Engineer: The target is a bacterial toxin of the BrnT family, or possibly one domain of it. Which site are we looking at?

Analyst: It takes in a loop running into a strand, neighbouring strands with another loop, and the end of a helix near the C-terminus. Every structure and every change in binding here is a computer prediction, with nothing measured.

Engineer: The target sequence is: MHWTWDPAKAEANRQKHGVSFPLAALVFEDPLHLSVPDPHLDSDRWRTIGLVGPVHLFVVHTGPEDAAPGEPVGRIISARRATAHERRAYEAGTL

The starting binder is a nanobody: EVQLVESGGGLVQPGGSLRLSCAASGFDLVDGDLSWVRQAPGKGLEWVAVIKGDSGSIDYVDSVKGRFTISRDNAKKSLYLQMNSLRAEDTAVYYCARRVYYGSSGYATAYVRGQGTLVTVSS

Computed backbone of the complex, before any changes:
Amino acid sequence: MHWTWDPAKAEANRQKHGVSFPLAALVFEDPLHLSVPDPHLDSDRWRTIGLVGPVHLFVVHTGPEDAAPGEPVGRIISARRATAHERRAYEAGTL
Amino acid sequence: EVQLVESGGGLVQPGGSLRLSCAASGFDLVDGDLSWVRQAPGKGLEWVAVIKGDSGSIDYVDSVKGRFTISRDNAKKSLYLQMNSLRAEDTAVYYCARRVYYGSSGYATAYVRGQGTLVTVSS
């Protein structure tokens, strides 16, 4: 799985939320990460919650989509620490 | 219906060993990723070990590498965690968990876990 992003959006996110996109990409290494479609009607976006170290991160992204040749490719749009409600959903196993 | 039932927990002295078992029903073990996760008193969930359904690849959290071994027996529909050289910090409720994929795209995920088995490491 390969992650891309807009560098300007990555820097803005880091300033606003204190979360870098390279760190956010690590949520997908959590064997228990939860991914669900973003509820907006015409959105190709996903919401993923997972652990990176001791911290639950909440990541909005597109993909991953198959790219031939090569690995599936996704794009990170935003990342922040999960809320208490979102952490409880993570511990319940479903968003 | 998917079910996971953990057993094998108990009280053990530091340096001791325990073997946890997870009886699974309602799915083929190779059709999803299987994990052991733990929750220490007052703390959040921590994944401990994973075995990938498709590749059979295994990984561990760094704190247990060299001490814990995950394995599965597909014929018995069972997942195991052999825990050696136990430490007080390993005290937790241990759960086995299965990641499920769903939705029209197949990328949506959730997990199912059992009720857990308590491991207490204390002198």

Numbering runs sequentially along each chain, without an antibody scheme. Round one is Lys52Arg, in the binder's CDR2. What does the lysine touch?

Analyst: That is unknown, since the starting design cannot be placed reliably on the target. The edit brings a large predicted gain, and this design becomes the current lead. Arg52 has no consistent target partner, so the contacts don't explain the gain.

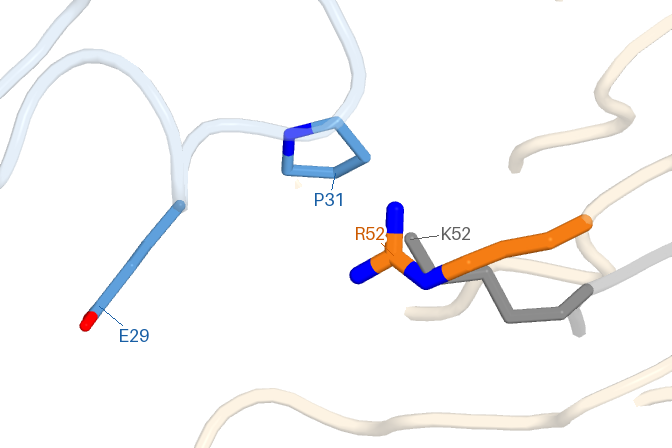
Lys52Arg is shown with target Glu29 and Pro31, the old side chain in gray, the new in orange and target residues in blue. In every panel, a dashed line is a polar contact in that particular model; the description keeps to bonds found in a majority of the models.

Engineer: Round two is Ala110Gly in CDR3, where alanine grazes target Leu34, Gly93 and Thr94.

Analyst: Predicted binding is reduced, so alanine stays. Glycine no longer reaches Thr94, and binder Arg99 and Thr109 lose hydrogen bonds to target His33, although binder Tyr102 and Tyr107 gain contacts. A more flexible loop may hold those bonds less well.

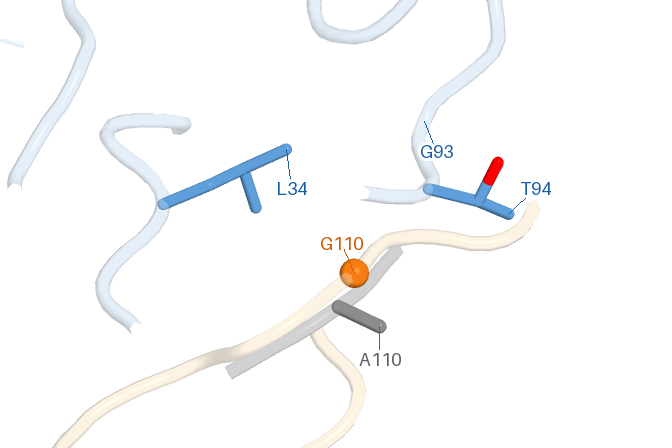
Ala110Gly is shown with target Leu34, Gly93 and Thr94.

Engineer: Round three combines Arg52Lys and Ser57Thr in CDR2 with Val100Ala in CDR3. None of the old residues consistently meets the target.

Analyst: Predicted affinity decreases sharply, and the binder's placement becomes uncertain. Undoing round one could be enough to explain this, though the other edits aren't tested separately. None is kept.

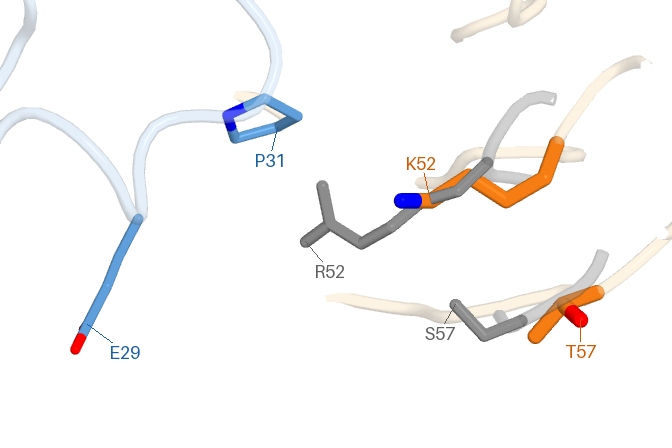
Arg52Lys and Ser57Thr are shown with target Glu29 and Pro31.

Engineer: Round four is Tyr111Gly in CDR3. What does the tyrosine do?

Analyst: It lies against target Leu32, Leu34 and Gly93, hydrogen-bonds to the backbone of target Tyr90, and pairs backbone to backbone with Gly93. The edit is predicted to destabilize the complex greatly and is dropped. No reliable arrangement remains, suggesting that the ring anchors the binder on this hydrophobic patch.

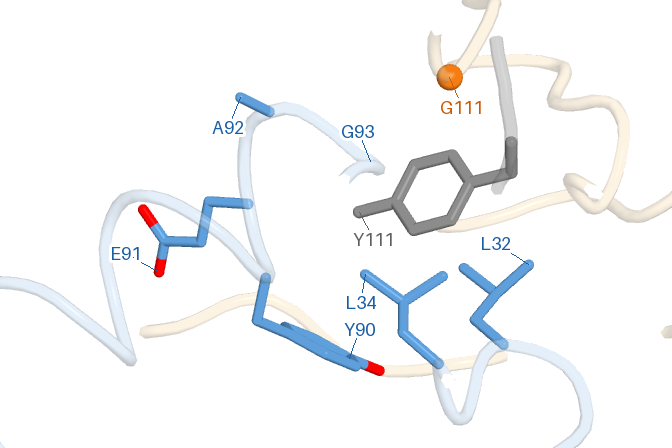
Tyr111Gly is overlaid on the earlier pose, with target Leu32, Leu34, Tyr90 and Gly93.

Engineer: Round five is Val30Gly in CDR1, where valine has no regular target contact.

Analyst: Predicted binding is essentially unchanged. Glycine makes no regular contact either, so this side chain probably matters little to the interface. The current lead keeps valine.

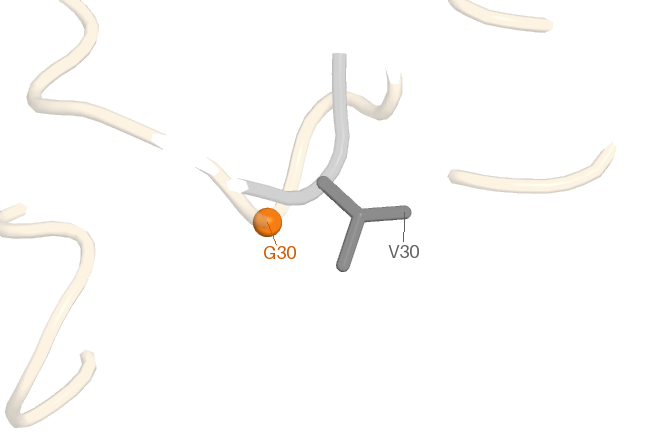
Val30Gly is shown with no target residue close enough to draw.

Engineer: Round six joins Asp54Arg, Ala110Gly and Tyr111Phe. Asp54, in CDR2, has no lasting partner, while Ala110 skims target Leu34 and Gly93 and Tyr111 rests on them.

Analyst: The set gives a predicted loss and is discarded. Arg54 finds no partner. Phe111 meets target Ala92 and Gly93 but leaves the leucines, and lacks the hydroxyl that bonded to target Tyr90. Binder Arg99 and Thr109 also lose hydrogen bonds. Ala110Gly is unfavorable alone, so phenylalanine's share is unclear.

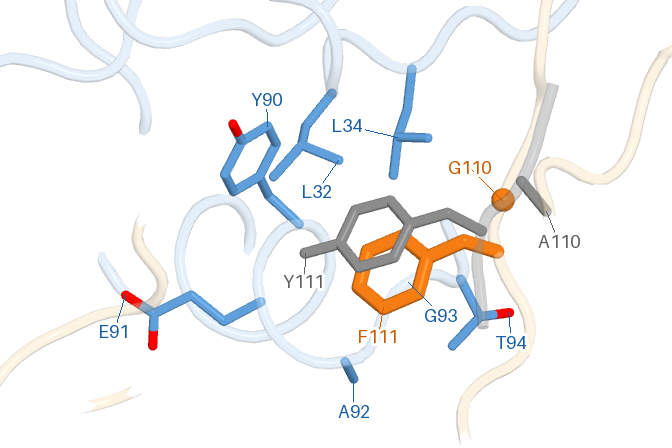
Tyr111Phe and Ala110Gly are shown with target Leu32, Leu34 and Tyr90 through Thr94.

Engineer: Round seven is Tyr107Arg in CDR3. The tyrosine leans on target Trp46.

Analyst: Predicted binding is greatly improved, and Arg107 enters the current lead. It also leans on Trp46, while binder Arg99 loses a hydrogen bond to the target His33 side chain. Arginine's flat, positive end may suit the tryptophan ring through a cation-pi interaction, though the contacts alone don't establish that.

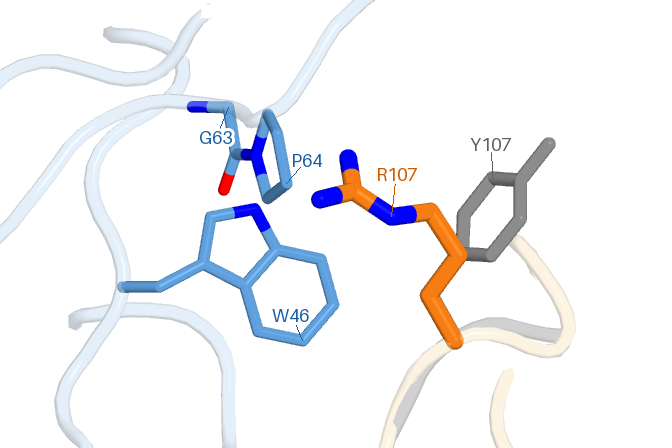
Tyr107Arg is shown with target Trp46, Gly63 and Pro64.

Engineer: Round eight makes three CDR3 edits: Arg99Val, Thr109Leu and Ala110Val. What do the old residues hold?

Analyst: Arg99 hydrogen-bonds to the target backbone at Pro31 and His33 and touches Leu32. Thr109 bonds to it at His33 and Ser35, and Ala110 sits against target Thr94. The predicted loss is large, and the current lead stands. The variant has no dependable placement, plausibly because hydrocarbon side chains cannot supply those bonds, but no edit is isolated.

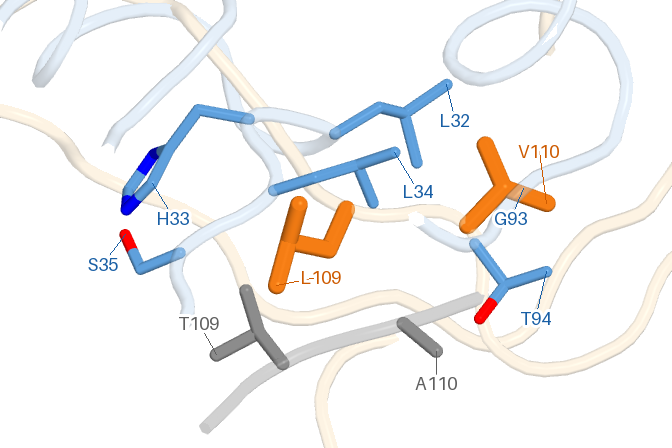
Thr109Leu and Ala110Val are overlaid on the earlier pose, with target Leu32 through Ser35, Gly93 and Thr94.

Engineer: Round nine is Thr109Asn alone. Besides its side-chain bonds, threonine pairs its backbone with that of target Ser35.

Analyst: Predicted affinity decreases, so threonine stays. Asparagine preserves the bonds to Ser35 and adds contact with target Leu34, but misses the backbone of target His33. Threonine's hydroxyl seems better placed to bridge that stretch.

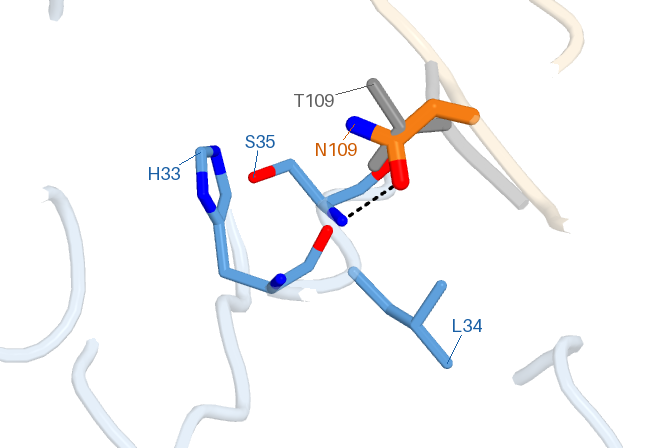
Thr109Asn is shown with target His33, Leu34 and Ser35.

Engineer: Round ten is Tyr111Ser, replacing the ring that covers target Leu32, Leu34 and Gly93.

Analyst: Predicted binding is greatly reduced, and the edit is dropped. The binder has no clear position on the target. Serine offers a hydroxyl, but is presumably too short to reach target Tyr90 or cover the leucines.

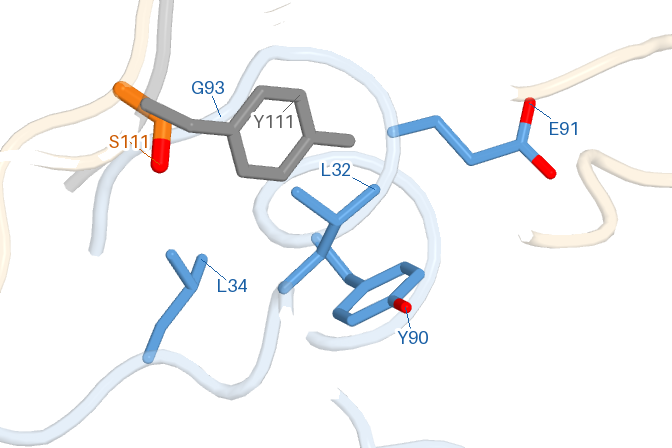
Tyr111Ser is overlaid on the earlier pose, with target Leu32, Leu34, Tyr90 and Gly93.

Engineer: Round eleven combines Tyr102Phe, Arg107Met and Ala108Ser in CDR3. Tyr102 brushes target Val36 and Thr94, Arg107 rests on target Trp46, and Ala108 skims target Ser35 through Pro37 and Trp46.

Analyst: Together they are predicted to destabilize the complex strongly, and none is kept. Phe102 has no stable partner, and Met107 touches target Ser35 and Trp46. Ser108 pairs with the Ser35 backbone, while binder Thr109 loses its bonds to the target. The loop may have slipped along the strand, though the responsible edit is unclear.

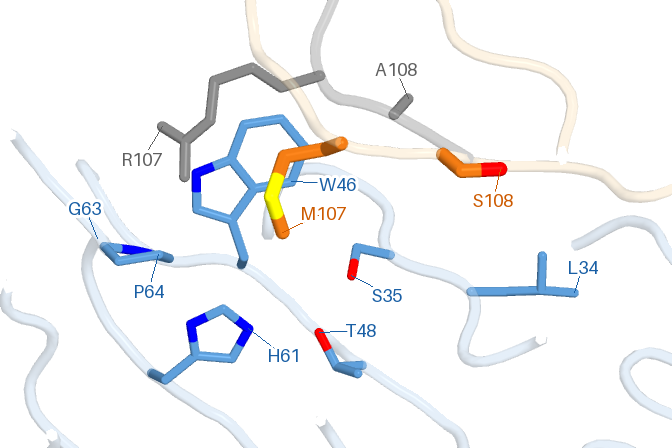
Arg107Met and Ala108Ser are shown with target Ser35, Trp46, His61 and Pro64.

Engineer: Round twelve is Ser35Ile, Tyr102Phe and Ala110Gly. The binder's own Ser35, in CDR1, grazes target Pro31 and Leu32. Tyr102 brushes target Val36 and Thr94, and Ala110 contacts Thr94.

Analyst: Predicted binding is about unchanged, so the current lead stands. Ile35 settles against Pro31 and Leu32, Phe102 meets Val36, and Gly110 loses Thr94. Added hydrophobic contact may offset a cost from glycine.

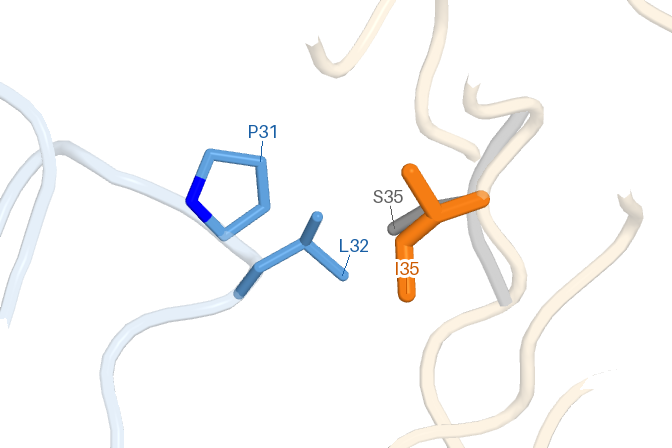
Binder Ser35Ile is shown with target Pro31 and Leu32.

Engineer: Round thirteen is Arg107Lys, exchanging one positive side chain for another at target Trp46.

Analyst: That is a large predicted loss, and arginine stays. Lysine leaves Trp46, forming a salt bridge with target Glu65 and a hydrogen bond to the backbone of target Pro64. Charge alone appears insufficient, and arginine's flat group against the ring may matter more than these new bonds.

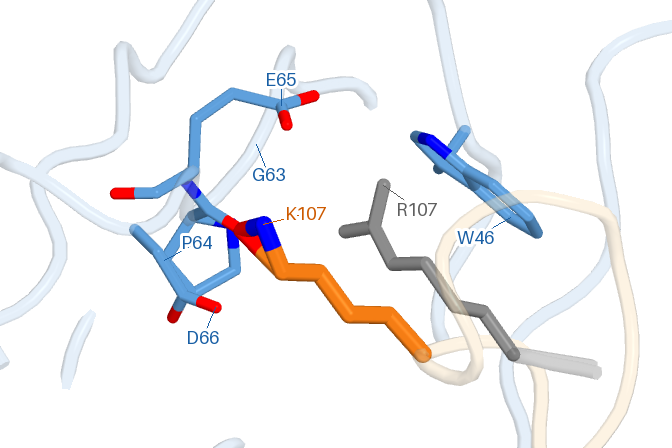
Arg107Lys is shown with target Trp46, Pro64 and Glu65.

Engineer: Round fourteen is Thr109Gln, at the residue bridging the backbone of target His33 and Ser35.

Analyst: Predicted affinity decreases steeply, so the edit is rejected. Glutamine touches Ser35 and retains the backbone pairing, but loses the side-chain hydrogen bonds. Being longer than asparagine, it probably carries its polar end too far out.

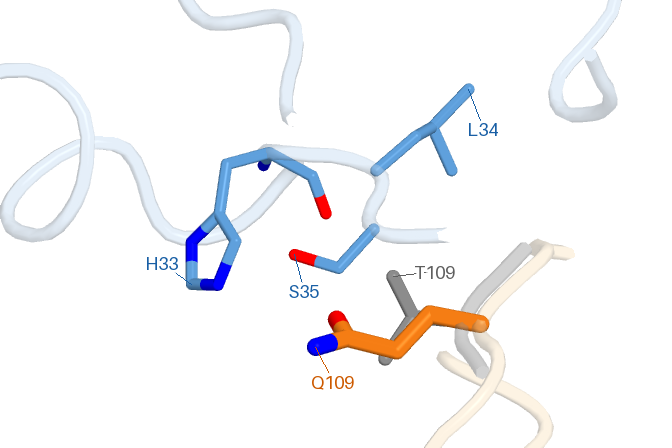
Thr109Gln is shown with target His33, Leu34 and Ser35.

Engineer: Round fifteen brings Val50Leu, Arg99Phe and Tyr102His. Val50, in CDR2, contacts target Pro31, Arg99 bonds to that same target loop, and Tyr102 only skims the surface.

Analyst: Predicted binding is much reduced, and all three are dropped. No trustworthy arrangement emerges. Phenylalanine's inability to replace arginine's hydrogen bonds is a plausible cause, but the other edits may contribute.

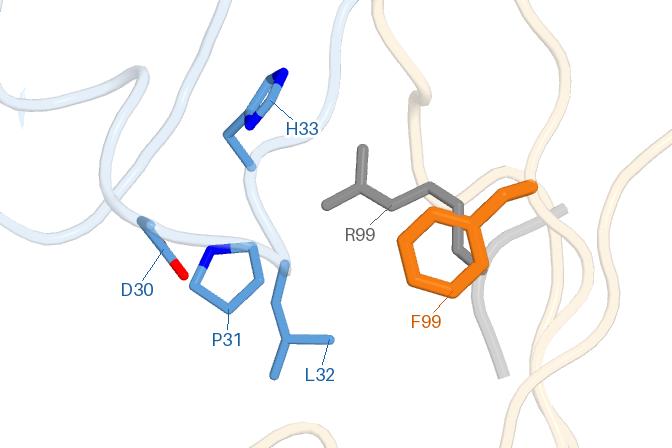
Arg99Phe is shown with target Asp30 through His33.

Engineer: Round sixteen is Arg99Leu alone, where arginine touches target Leu32 and bonds to the backbone on either side.

Analyst: The edit is predicted to destabilize the complex greatly and isn't kept. The binder sits differently, and Leu99 has no consistent contact. This suggests that a hydrogen-bond donor here helps set the binder's orientation.

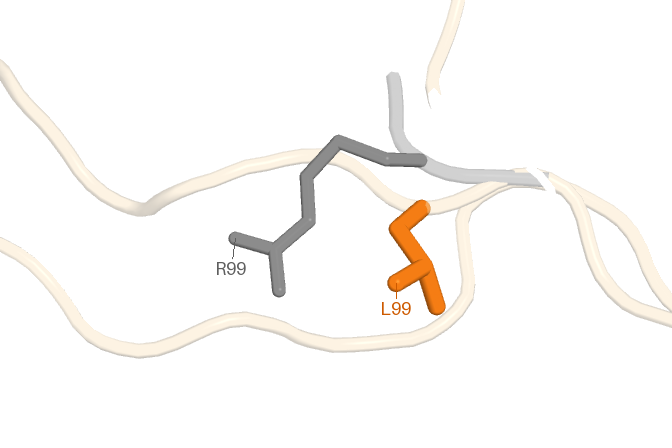
Arg99Leu is shown with the old binder overlaid on the new pose and no target residue close enough to draw.

Engineer: Round seventeen combines Ser35Ile, Arg99Lys and Thr109Asn. Binder Ser35 lightly meets target Pro31 and Leu32, while Arg99 and Thr109 bond to the target backbone.

Analyst: Predicted affinity increases, and all three enter the current lead. Ile35 fits against Pro31 and Leu32. Lys99 keeps the backbone bonds and adds the target His33 side chain, while Asn109 touches target Leu34 and bonds to target Ser35. Binder Trp47 gains target Leu32 and Arg107 gains contacts with target Gly63 and Pro64, though Ala110 loses target Thr94.

Thr109Asn alone was a predicted loss, so its companions probably compensate for it or alter its fit. Neither can be credited individually.

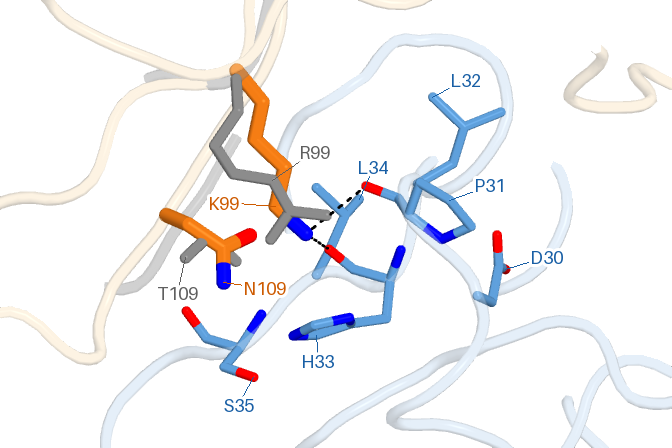
Arg99Lys and Thr109Asn are shown with target Asp30 through Ser35.

Engineer: Round eighteen is Tyr111Leu. The tyrosine still covers target Leu32, Leu34 and Gly93 and bonds to the backbone of target Tyr90.

Analyst: Predicted binding is reduced, so tyrosine stays. Leucine holds only Gly93, through contact and backbone pairing. Its hydrophobic bulk may explain a milder loss than with glycine or serine, although those edits were made in earlier designs.

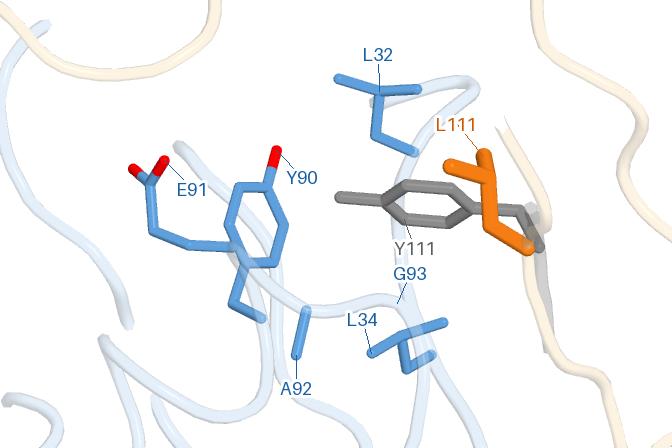
Tyr111Leu is shown with target Leu32, Leu34 and Tyr90 through Gly93.

Engineer: Round nineteen is Arg107Leu. Arginine now lies against target Trp46, Gly63 and Pro64, hydrogen-bonding to the backbone of the latter two.

Analyst: The predicted loss is large, and arginine is retained. Leucine contacts target Phe28, Ser35, Trp46, His61 and Pro64, but cannot make those bonds. Backbone pairing with target Ser35 moves from binder Asn109 to Ala108, echoing round eleven. Broader contact apparently doesn't make up for lost bonds and a shifted loop.

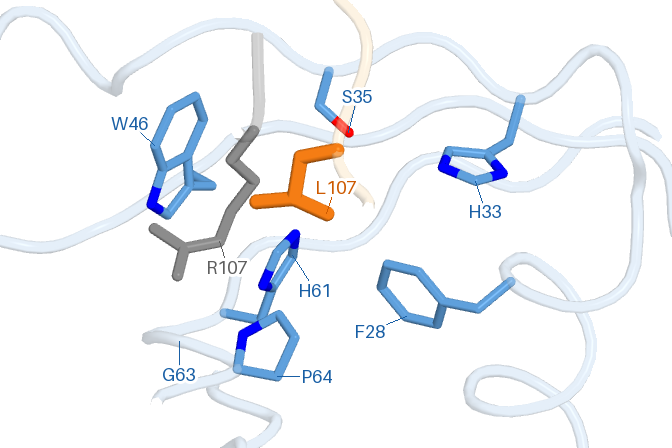
Arg107Leu is shown with target Phe28, Ser35, Trp46, His61, Gly63 and Pro64.

Engineer: Which design comes out best overall?

Analyst: The one from round seventeen, carrying Ser35Ile, Lys52Arg, Arg99Lys, Tyr107Arg and Thr109Asn. Its predicted binding is greatly improved over the start, and its interface is modelled with confidence. Its sequence is: EVQLVESGGGLVQPGGSLRLSCAASGFDLVDGDLIWVRQAPGKGLEWVAVIRGDSGSIDYVDSVKGRFTISRDNAKKSLYLQMNSLRAEDTAVYYCARKVYYGSSGRANAYVRGQGTLVTVSS

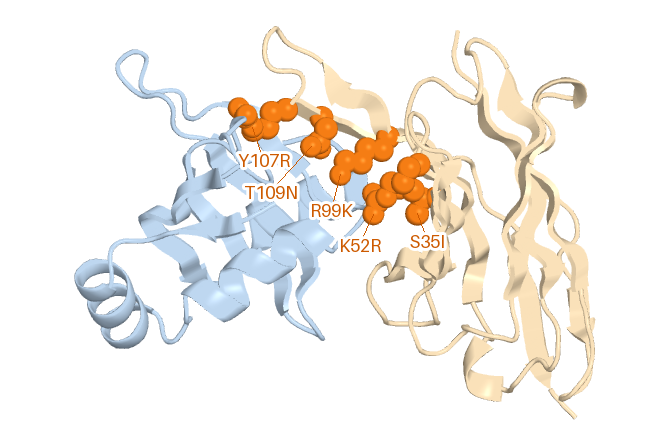
The final complex shows the target in pale blue, the binder in pale orange and side chains that differ from the start as orange spheres.

Engineer: What does this target want from a binder?

Analyst: The predictions favor a CDR3 that hydrogen-bonds to exposed target backbone while covering nearby hydrophobic side chains. That means arginine at binder position 107, against target Trp46, and tyrosine at 111, spanning target Leu32, Leu34 and the helix end. Position 99 suits a long, positive donor, arginine or lysine. Position 109 suits a short polar residue beside target Ser35: threonine in the direct comparison, or asparagine alongside Ile35 and Lys99.

Around these, binder Ile35, Val37, Trp47 and Val50 form a hydrophobic surface for target Pro31 and Leu32, while framework Leu45 and Arg113 meet target Glu91. Binder Arg52 is also favored, for reasons the contacts don't reveal.

The predictions argue against hydrophobic residues at 99, lysine or leucine at 107, glutamine at 109, glycine at 110 on its own, and smaller side chains in place of tyrosine at 111.